Client: The target is the protein-tyrosine-phosphatase-like N-terminal domain-containing protein from Phytohabitans: MPAALLMSQERERLLARLTARYAGIRSPERVREVVDEVYARFAGARIQTYVPVLAEHAARELLDDHGRDGGIP

The starting nanobody, numbered sequentially along its chain, is: EVQLVESGGGLVQPGGSLRLSCAASGRTSSINAMAWFRQAPGQEREFVAGIVFRWRLPLYADSVRGRFTNSRDNSKNTLYLQMNSLRAEDTAVYYCAALVSEDLAYIDEPEAYDYWGQGTLVTVSS

Structure prediction before any mutation:
């Protein structure tokens, strides 16, 4: 399995987990925006080993921020 | 300015245990992560374990996962590395390093770290 495909799979798995976790709290569109933003922050990393775990923590921090909820009307 | 001082290295038999300490002083409030790196003779410096401070998140290289435990004493600004089930391949100089950047993408790369200790030698031999 190529490394780029594995990282794309990790991103989609994170998106699915967070969409479920924040159901009724944040819109699926907001969750995707956050996941995409967080993974973009790590796009320059040369060694990708810890990106999935760092991205999950960064994403949950953003989604827990009560002052930035644009996703649930 | 941050100063880091490692201690706790020594000679230990395979299967044994050792606890390393890294005391941080100076402008420690700027630190976002701390990590242990190690370097064996003829090898590049490699990431062993780290802690991201804001998430209390420990990270481990695969070679040490399940054997080493990284922990932090907030009251003493001290990072510990508990090393269990030591093997000959764990023999190295162990360095403590501190990362002040908020960019965690390079947390396992030595070049990302701003402050380094002097190193402490761990020798695992029968």
């Amino acid at each position: 399995m190529p490394a780029a495909l594995l990282m794309s799979q990790e991103r989609e798995r994170l998106l699915a987990r967070l969409t479920a976790r924040y159901a009724g709290i944040r819109s699926p569109e907001r969750v995707r925006e956050v996941v995409d933003e967080v993974y973009a922050r790590f796009a320059g990393a040369r060694i990708q080993t810890y990106v999935p775990v760092l991205a999950e923590h960064a994403a949950r921090e953003l989604l827990d921020d009560h002052g930035r909820d644009g996703g649930i009307p | 300015e941050v100063q880091l001082v490692e201690s706790g290295g020594g000679l230990v038999q395979p299967g044994g245990s050792l606890r390393l300490s890294c005391a941080a002083s100076g402008r420690t409030s700027s630190i976002n992560a701390m990590a242990w790196f190690r370097q064996a003779p003829g090898q590049e410096r490699e990431f062993v374990a780290g802690i991201v401070f804001r998430w209390r998140l420990p990270l481990y290289a695969d070679s040490v996962r399940g054997r080493f435990t990284n922990s932090r004493d907030n009251s003493k600004n001290t990072l510990y590395l508990q090393m269990n089930s030591l093997r000959a391949e764990d023999t190295a100089v162990y360095y403590c390093a501190a990362l002040v950047s908020e960019d965690l993408a390079y947390i396992d790369e030595p070049e990302a770290y701003d402050y380094w200790g002097q190193g402490t030698l761990v020798t695992v031999s029968s």

Consultant: Every structure and binding verdict here comes from computation, not measurement.

Client: What's the likely effect of L57F/D108E?

Consultant: Likely a loss in binding. The binder's L57, in CDR2, rests against target V53 and H57, while D108, in CDR3, meets target I47 and Y50. Both replacements are larger and may crowd those surfaces, but the candidate cannot be placed reliably. The starting design remains the template.

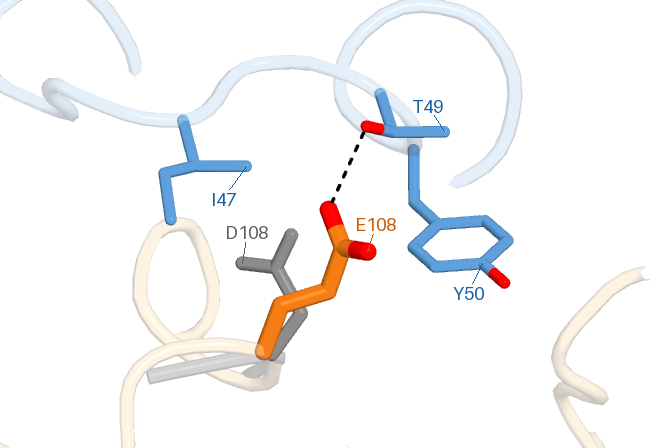
D108E near target I47, T49 and Y50, with the old side chain gray, the new one orange and target residues blue. The close-ups each come from a single predicted structure, whose polar contacts are dashed; the text goes by what most predictions agree on, which may be fewer bonds.

Client: Up, down or flat: how does R54E/W55Y affect binding?

Consultant: Sharply down, by prediction. In CDR2, R54 forms a salt bridge with target E61, and W55 hydrogen-bonds to E61 while covering target L54, H57 and A58. The candidate's position is uncertain, but glutamate would face a like charge, and tyrosine offers a smaller ring.

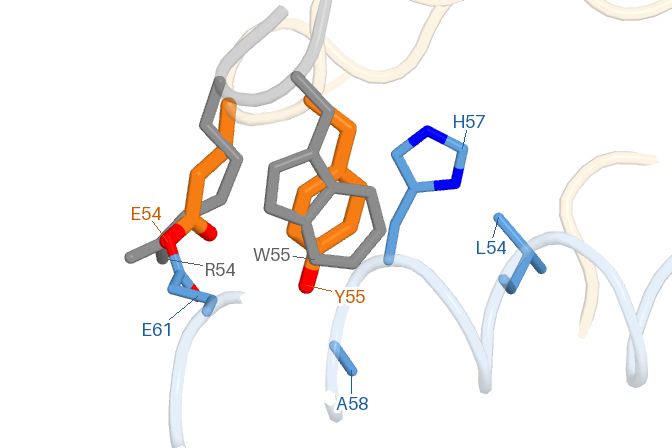
R54E/W55Y laid onto the template's pose, with target L54, H57, A58 and E61.

Client: Does L59G/E109D gain or lose affinity?

Consultant: It is predicted to lose a great deal. L59, in CDR2, leans on target Y50, and E109, in CDR3, just grazes target R46 and I47. No dependable model of the complex emerges. Glycine removes a hydrophobic side chain and aspartate shortens the acid's reach, so either could contribute.

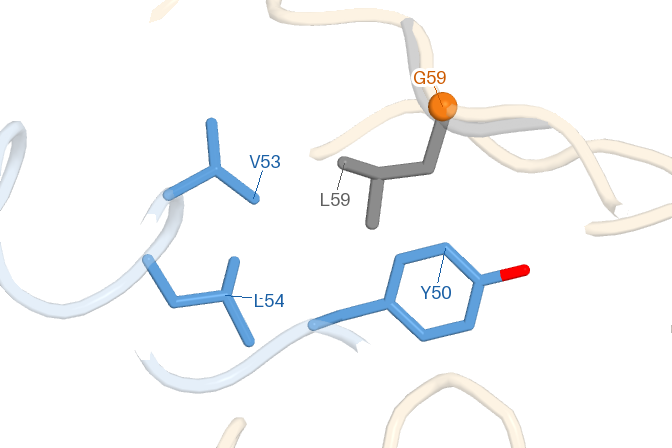
L59G laid onto the template's pose, with target Y50, V53 and L54.

Client: How does Y106T/D108P alter recognition of the target?

Consultant: Predicted recognition improves greatly, and this becomes the template. In CDR3, Y106 lies against target G44 and A45 and hydrogen-bonds to the G44 backbone, whereas T106 makes no lasting contact. P108 keeps the aspartate's contacts with target I47 and Y50, and binder R54 settles against target E61. Proline may stiffen the loop and suit that hydrophobic surface better than an acid, but the two changes cannot be credited separately.

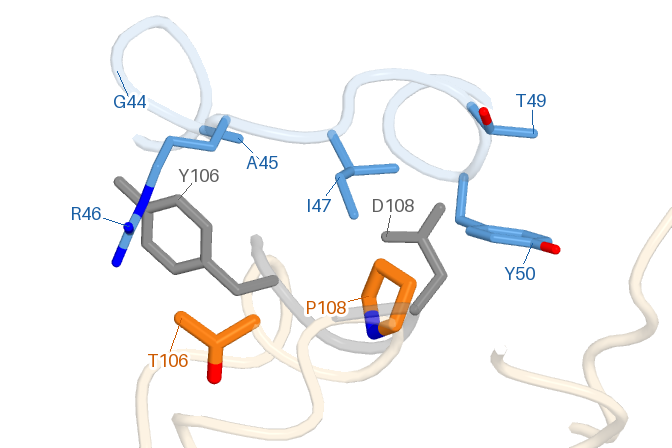
Y106T/D108P with target G44, A45, R46, I47, T49 and Y50.

Client: What should I expect from L57V/D103T?

Consultant: Likely weaker binding, so the template stays. The shorter V57 still touches target H57 but no longer reaches V53. Binder L59 picks up V53, yet the framework's A61 loses its backbone hydrogen bond to target Y50. CDR3 position 103 has no consistent contact either way, so I suspect the valine.

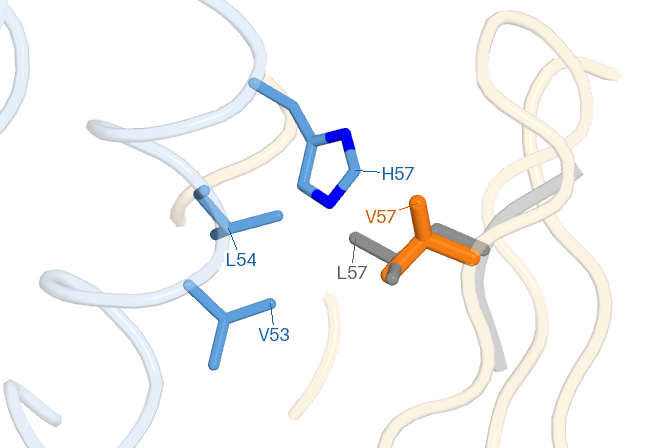
L57V with target V53, L54 and H57.

Client: Is binding up, down or flat with L57R/D103L?

Consultant: Far down in the prediction. Arginine would bring a charge to where leucine meets target V53 and H57, plausibly a poor match. D103 has no regular target partner to lose, though leucine could alter its loop. The binding arrangement is too uncertain to confirm either idea.

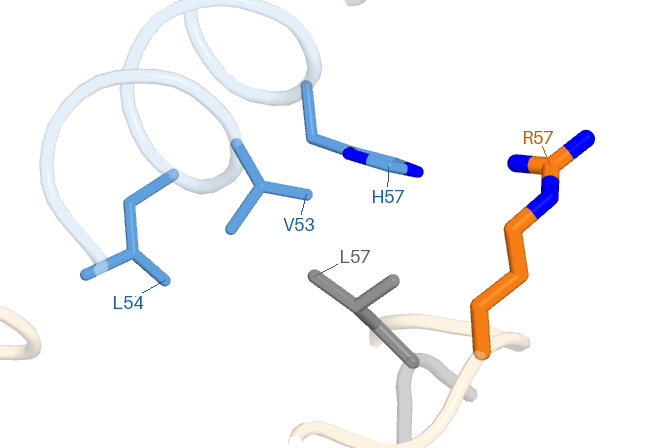
L57R laid onto the template's pose, with target V53, L54 and H57.

Client: Tell me whether R54I/L104N gains or loses affinity.

Consultant: It loses heavily in predicted affinity. Isoleucine cannot reproduce R54's salt bridge to target E61. In CDR3, L104 only brushes target L54, and asparagine makes that spot polar. The lost charge pair is a natural suspect, although the candidate finds no convincing placement.

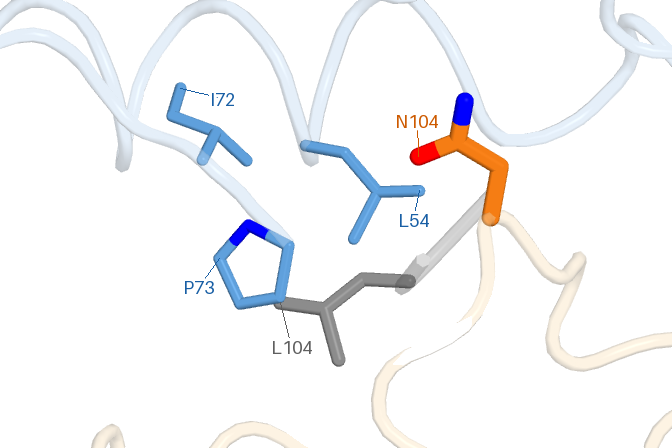
L104N laid onto the template's pose, with target L54, I72 and P73.

Client: What does L104R/A105L do to recognition?

Consultant: Modelled recognition worsens greatly. The template's small A105, in CDR3, sits against target F42, and L104 lies at the edge of target L54. The candidate adds both charge and bulk, which this hydrophobic patch may not accommodate. Its own contacts remain unresolved.

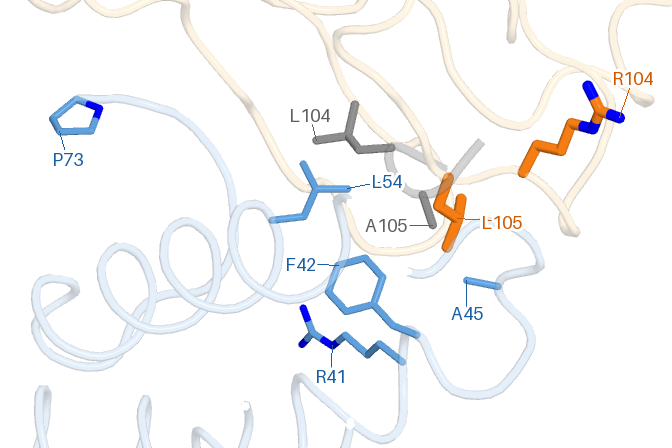
L104R/A105L with target R41, F42, A45, L54 and P73.

Client: What's the likely effect of W55Y/L57R?

Consultant: Likely a large loss, again without a trustworthy placement. W55 and L57 together cover the target helix from V53 to A58, with W55 also bonding to E61. A smaller ring and a new charge would probably weaken that cover. Each change also appears in an earlier poor candidate, but never alone.

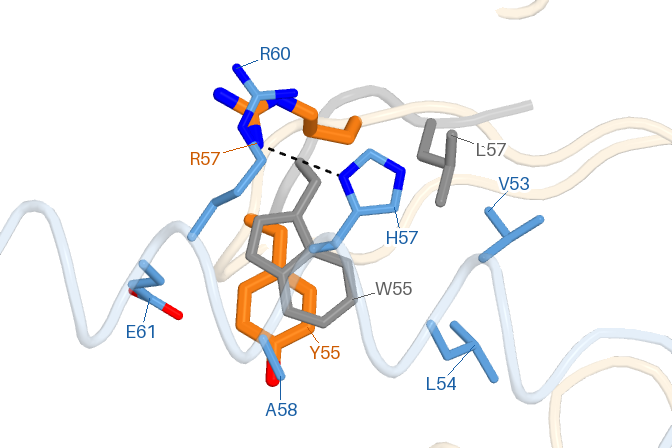
W55Y/L57R with target V53, L54, H57, A58, R60 and E61.

Client: Up, down or flat for R54L/P108V?

Consultant: Predicted binding goes steeply down. The leucine at binder position 54 hardly reaches target E61, and the salt bridge is gone. V108 keeps proline's contacts with target I47 and Y50. That points toward the missing arginine, though valine also gives up proline's backbone constraint.

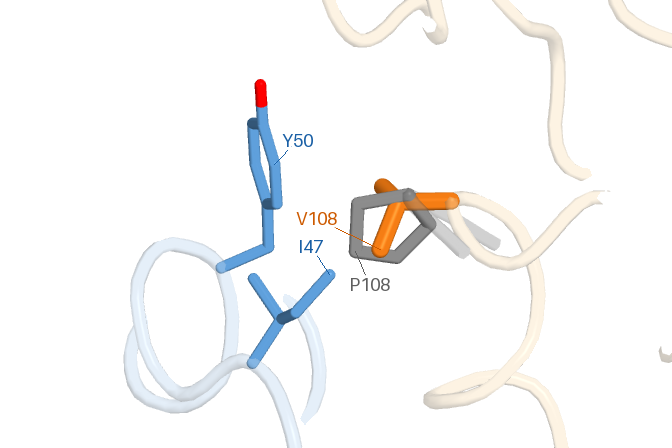
P108V with target I47 and Y50.

Client: Does L59P/L104F gain affinity or lose it?

Consultant: A large loss is expected. Proline replaces the leucine resting on target Y50 and might distort the stretch leading to binder Y60 and A61, whose backbones bond to Y50. Phenylalanine enlarges a residue that only skims target L54. The model is too doubtful to separate their effects.

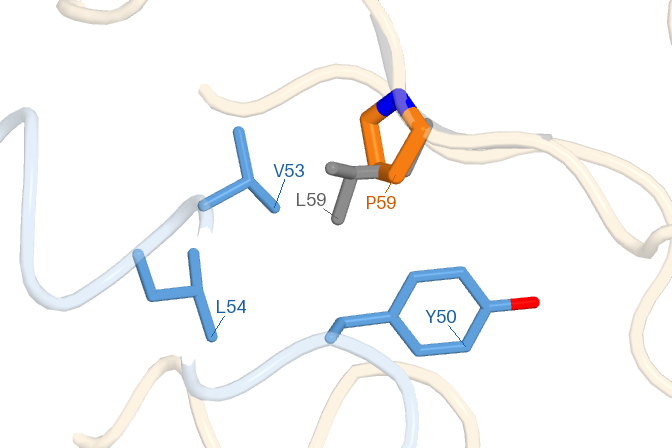
L59P laid onto the template's pose, with target Y50, V53 and L54.

Client: How does L59I/P108F change recognition?

Consultant: It becomes much worse in the prediction. I59 still meets target Y50, but F108 leaves Y50, keeps I47 and reaches target A45 and L54. The binder shifts: its framework F47 and the A61 backbone both let go of Y50, and E109 loses target I47. I infer that the ring is too bulky for the original fit.

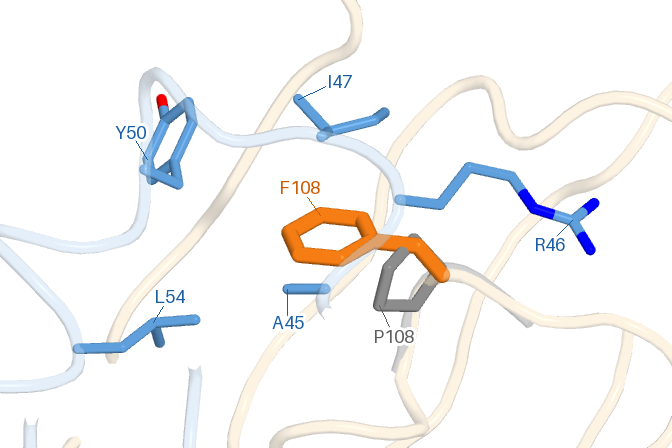
P108F with target A45, R46, I47, Y50 and L54, the old binder laid onto the new pose.

Client: What is L57V/L104Y likely to do?

Consultant: Likely reduce binding. Y104 makes fuller contact with target L54 than the leucine does, but V57 again loses target V53. As before, binder L59 takes up V53 and binder A61 loses its bond to target Y50. Seeing the same pattern with a different accompanying change strengthens the case against valine.

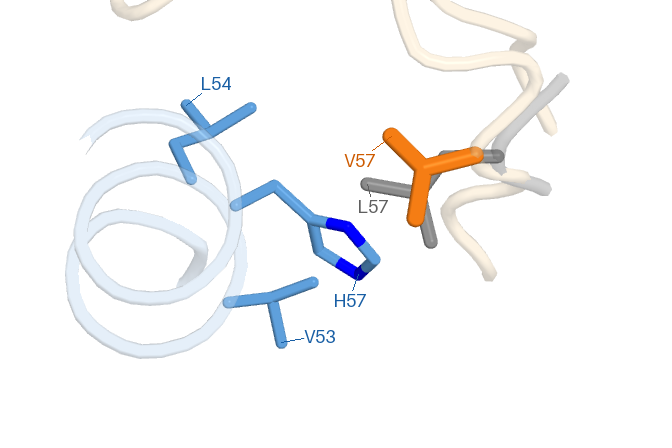
L57V with target V53, L54 and H57.

Client: With F53L/A105P, is binding up, down or flat?

Consultant: Up, by prediction, and this is the new template. A105 touches only target F42, whereas P105 nestles among F42, A45, V51 and L54. Binder W55 also lies closer against target E61. CDR2 position 53 has no persistent contact before or after. A compact ring filling a hydrophobic pocket is the likelier explanation, although an indirect effect of F53L remains possible.

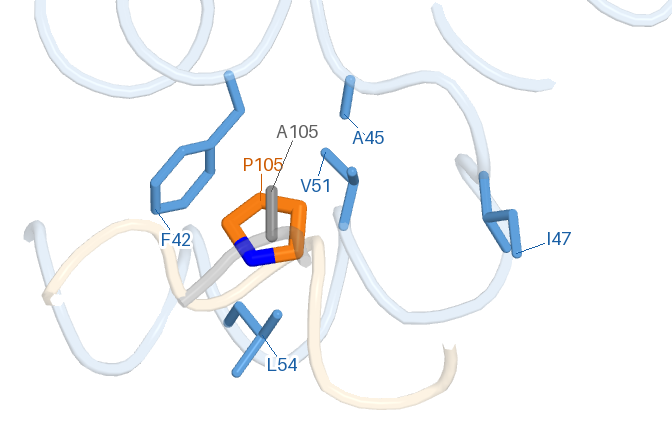
A105P with target F42, A45, I47, V51 and L54.

Client: Does W55Y/P105A gain or lose affinity?

Consultant: It loses predicted affinity. Y55 keeps target H57 and A58 but gives up L54 and E61, including the hydrogen bond. Returning to A105 shrinks the pocket contact to target F42 alone. Both changes cover less of the target, so both may matter.

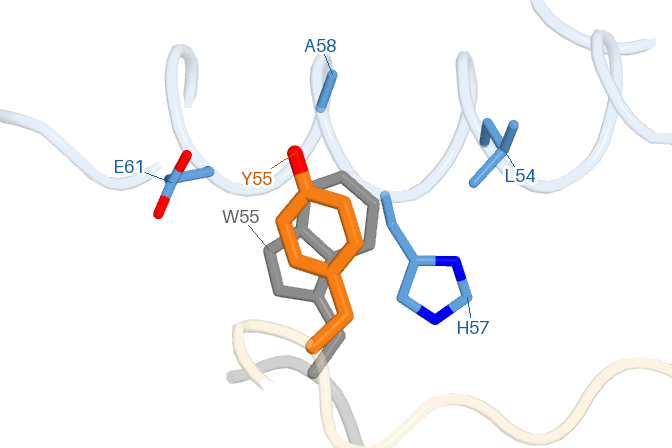
W55Y with target L54, H57, A58 and E61.

Client: How does P105D/E111I alter recognition?

Consultant: Computed recognition falls greatly. D105 retains target F42 and A45 but loses V51 and L54, and puts an acid in hydrophobic surroundings. In CDR3, the template's E111 forms a salt bridge with target R46, while I111 makes no stable contact. Either mismatch could be costly.

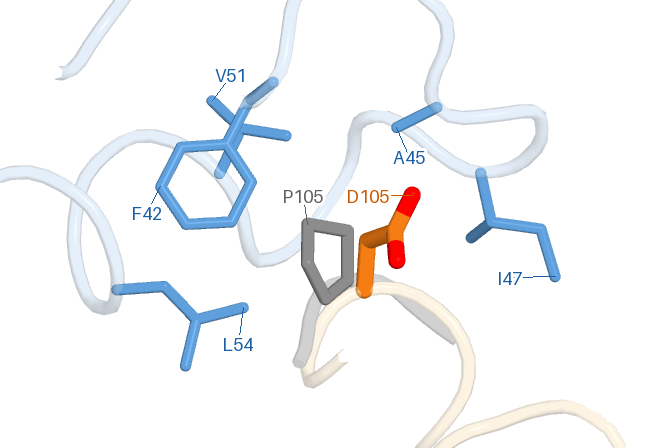
P105D with target F42, A45, I47, V51 and L54.

Client: What's the likely effect of V52I/L104Q?

Consultant: Likely a large loss in binding. CDR2 position 52 only grazes target L54 with either side chain. L104 sits against L54 in this template, but Q104 loses that contact, and binder P105 loses target A45. Binder E109 gains hydrogen bonds to the backbones of target R46 and I47, which apparently do not make up for the lost hydrophobic contact.

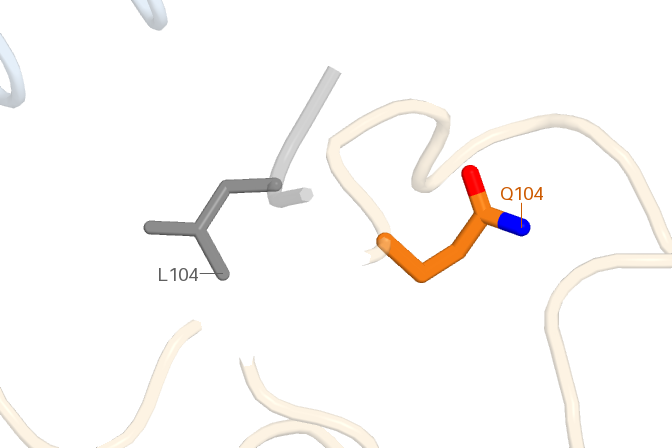
L104Q, with the old binder laid onto the new pose and no target residue close enough to draw.

Client: Which design is best overall?

Consultant: The one carrying F53L/A105P/Y106T/D108P, with a confidently modelled interface and much better predicted binding than the start: EVQLVESGGGLVQPGGSLRLSCAASGRTSSINAMAWFRQAPGQEREFVAGIVLRWRLPLYADSVRGRFTNSRDNSKNTLYLQMNSLRAEDTAVYYCAALVSEDLPTIPEPEAYDYWGQGTLVTVSS

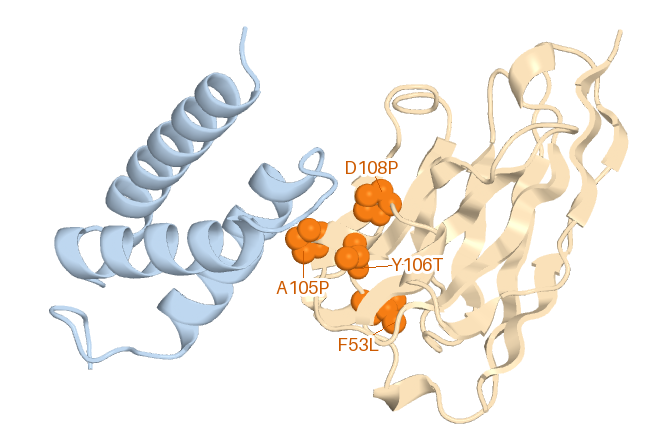
The final complex, target pale blue and binder pale orange, with the changed side chains as orange spheres.

Client: What does this target want from a binder?

Consultant: The predictions favor hydrophobic side chains of the right size, flanked by charge pairs. In CDR2, that means R54 pairing with target E61, W55 spanning target L54, H57, A58 and E61, and L57 reaching target V53 and H57. Target Y50 is held by binder F47, L59 and P108, and by the backbones of Y60 and A61.

In CDR3, they favor compact prolines: P105 among target F42, A45, V51 and L54, and P108 against I47 and Y50. Binder L104 adds contact with target L54, while E109 and E111 pair with target R46. The contacts of binder Y106 appear dispensable.

Since changes come in pairs, individual preferences are inferences. The predictions argue against removing the charges at binder positions 54 and 111, shrinking 55 or 57, putting a charge at 57 or 105, disturbing 59, making 104 strongly polar, or placing bulky side chains at 105 or 108.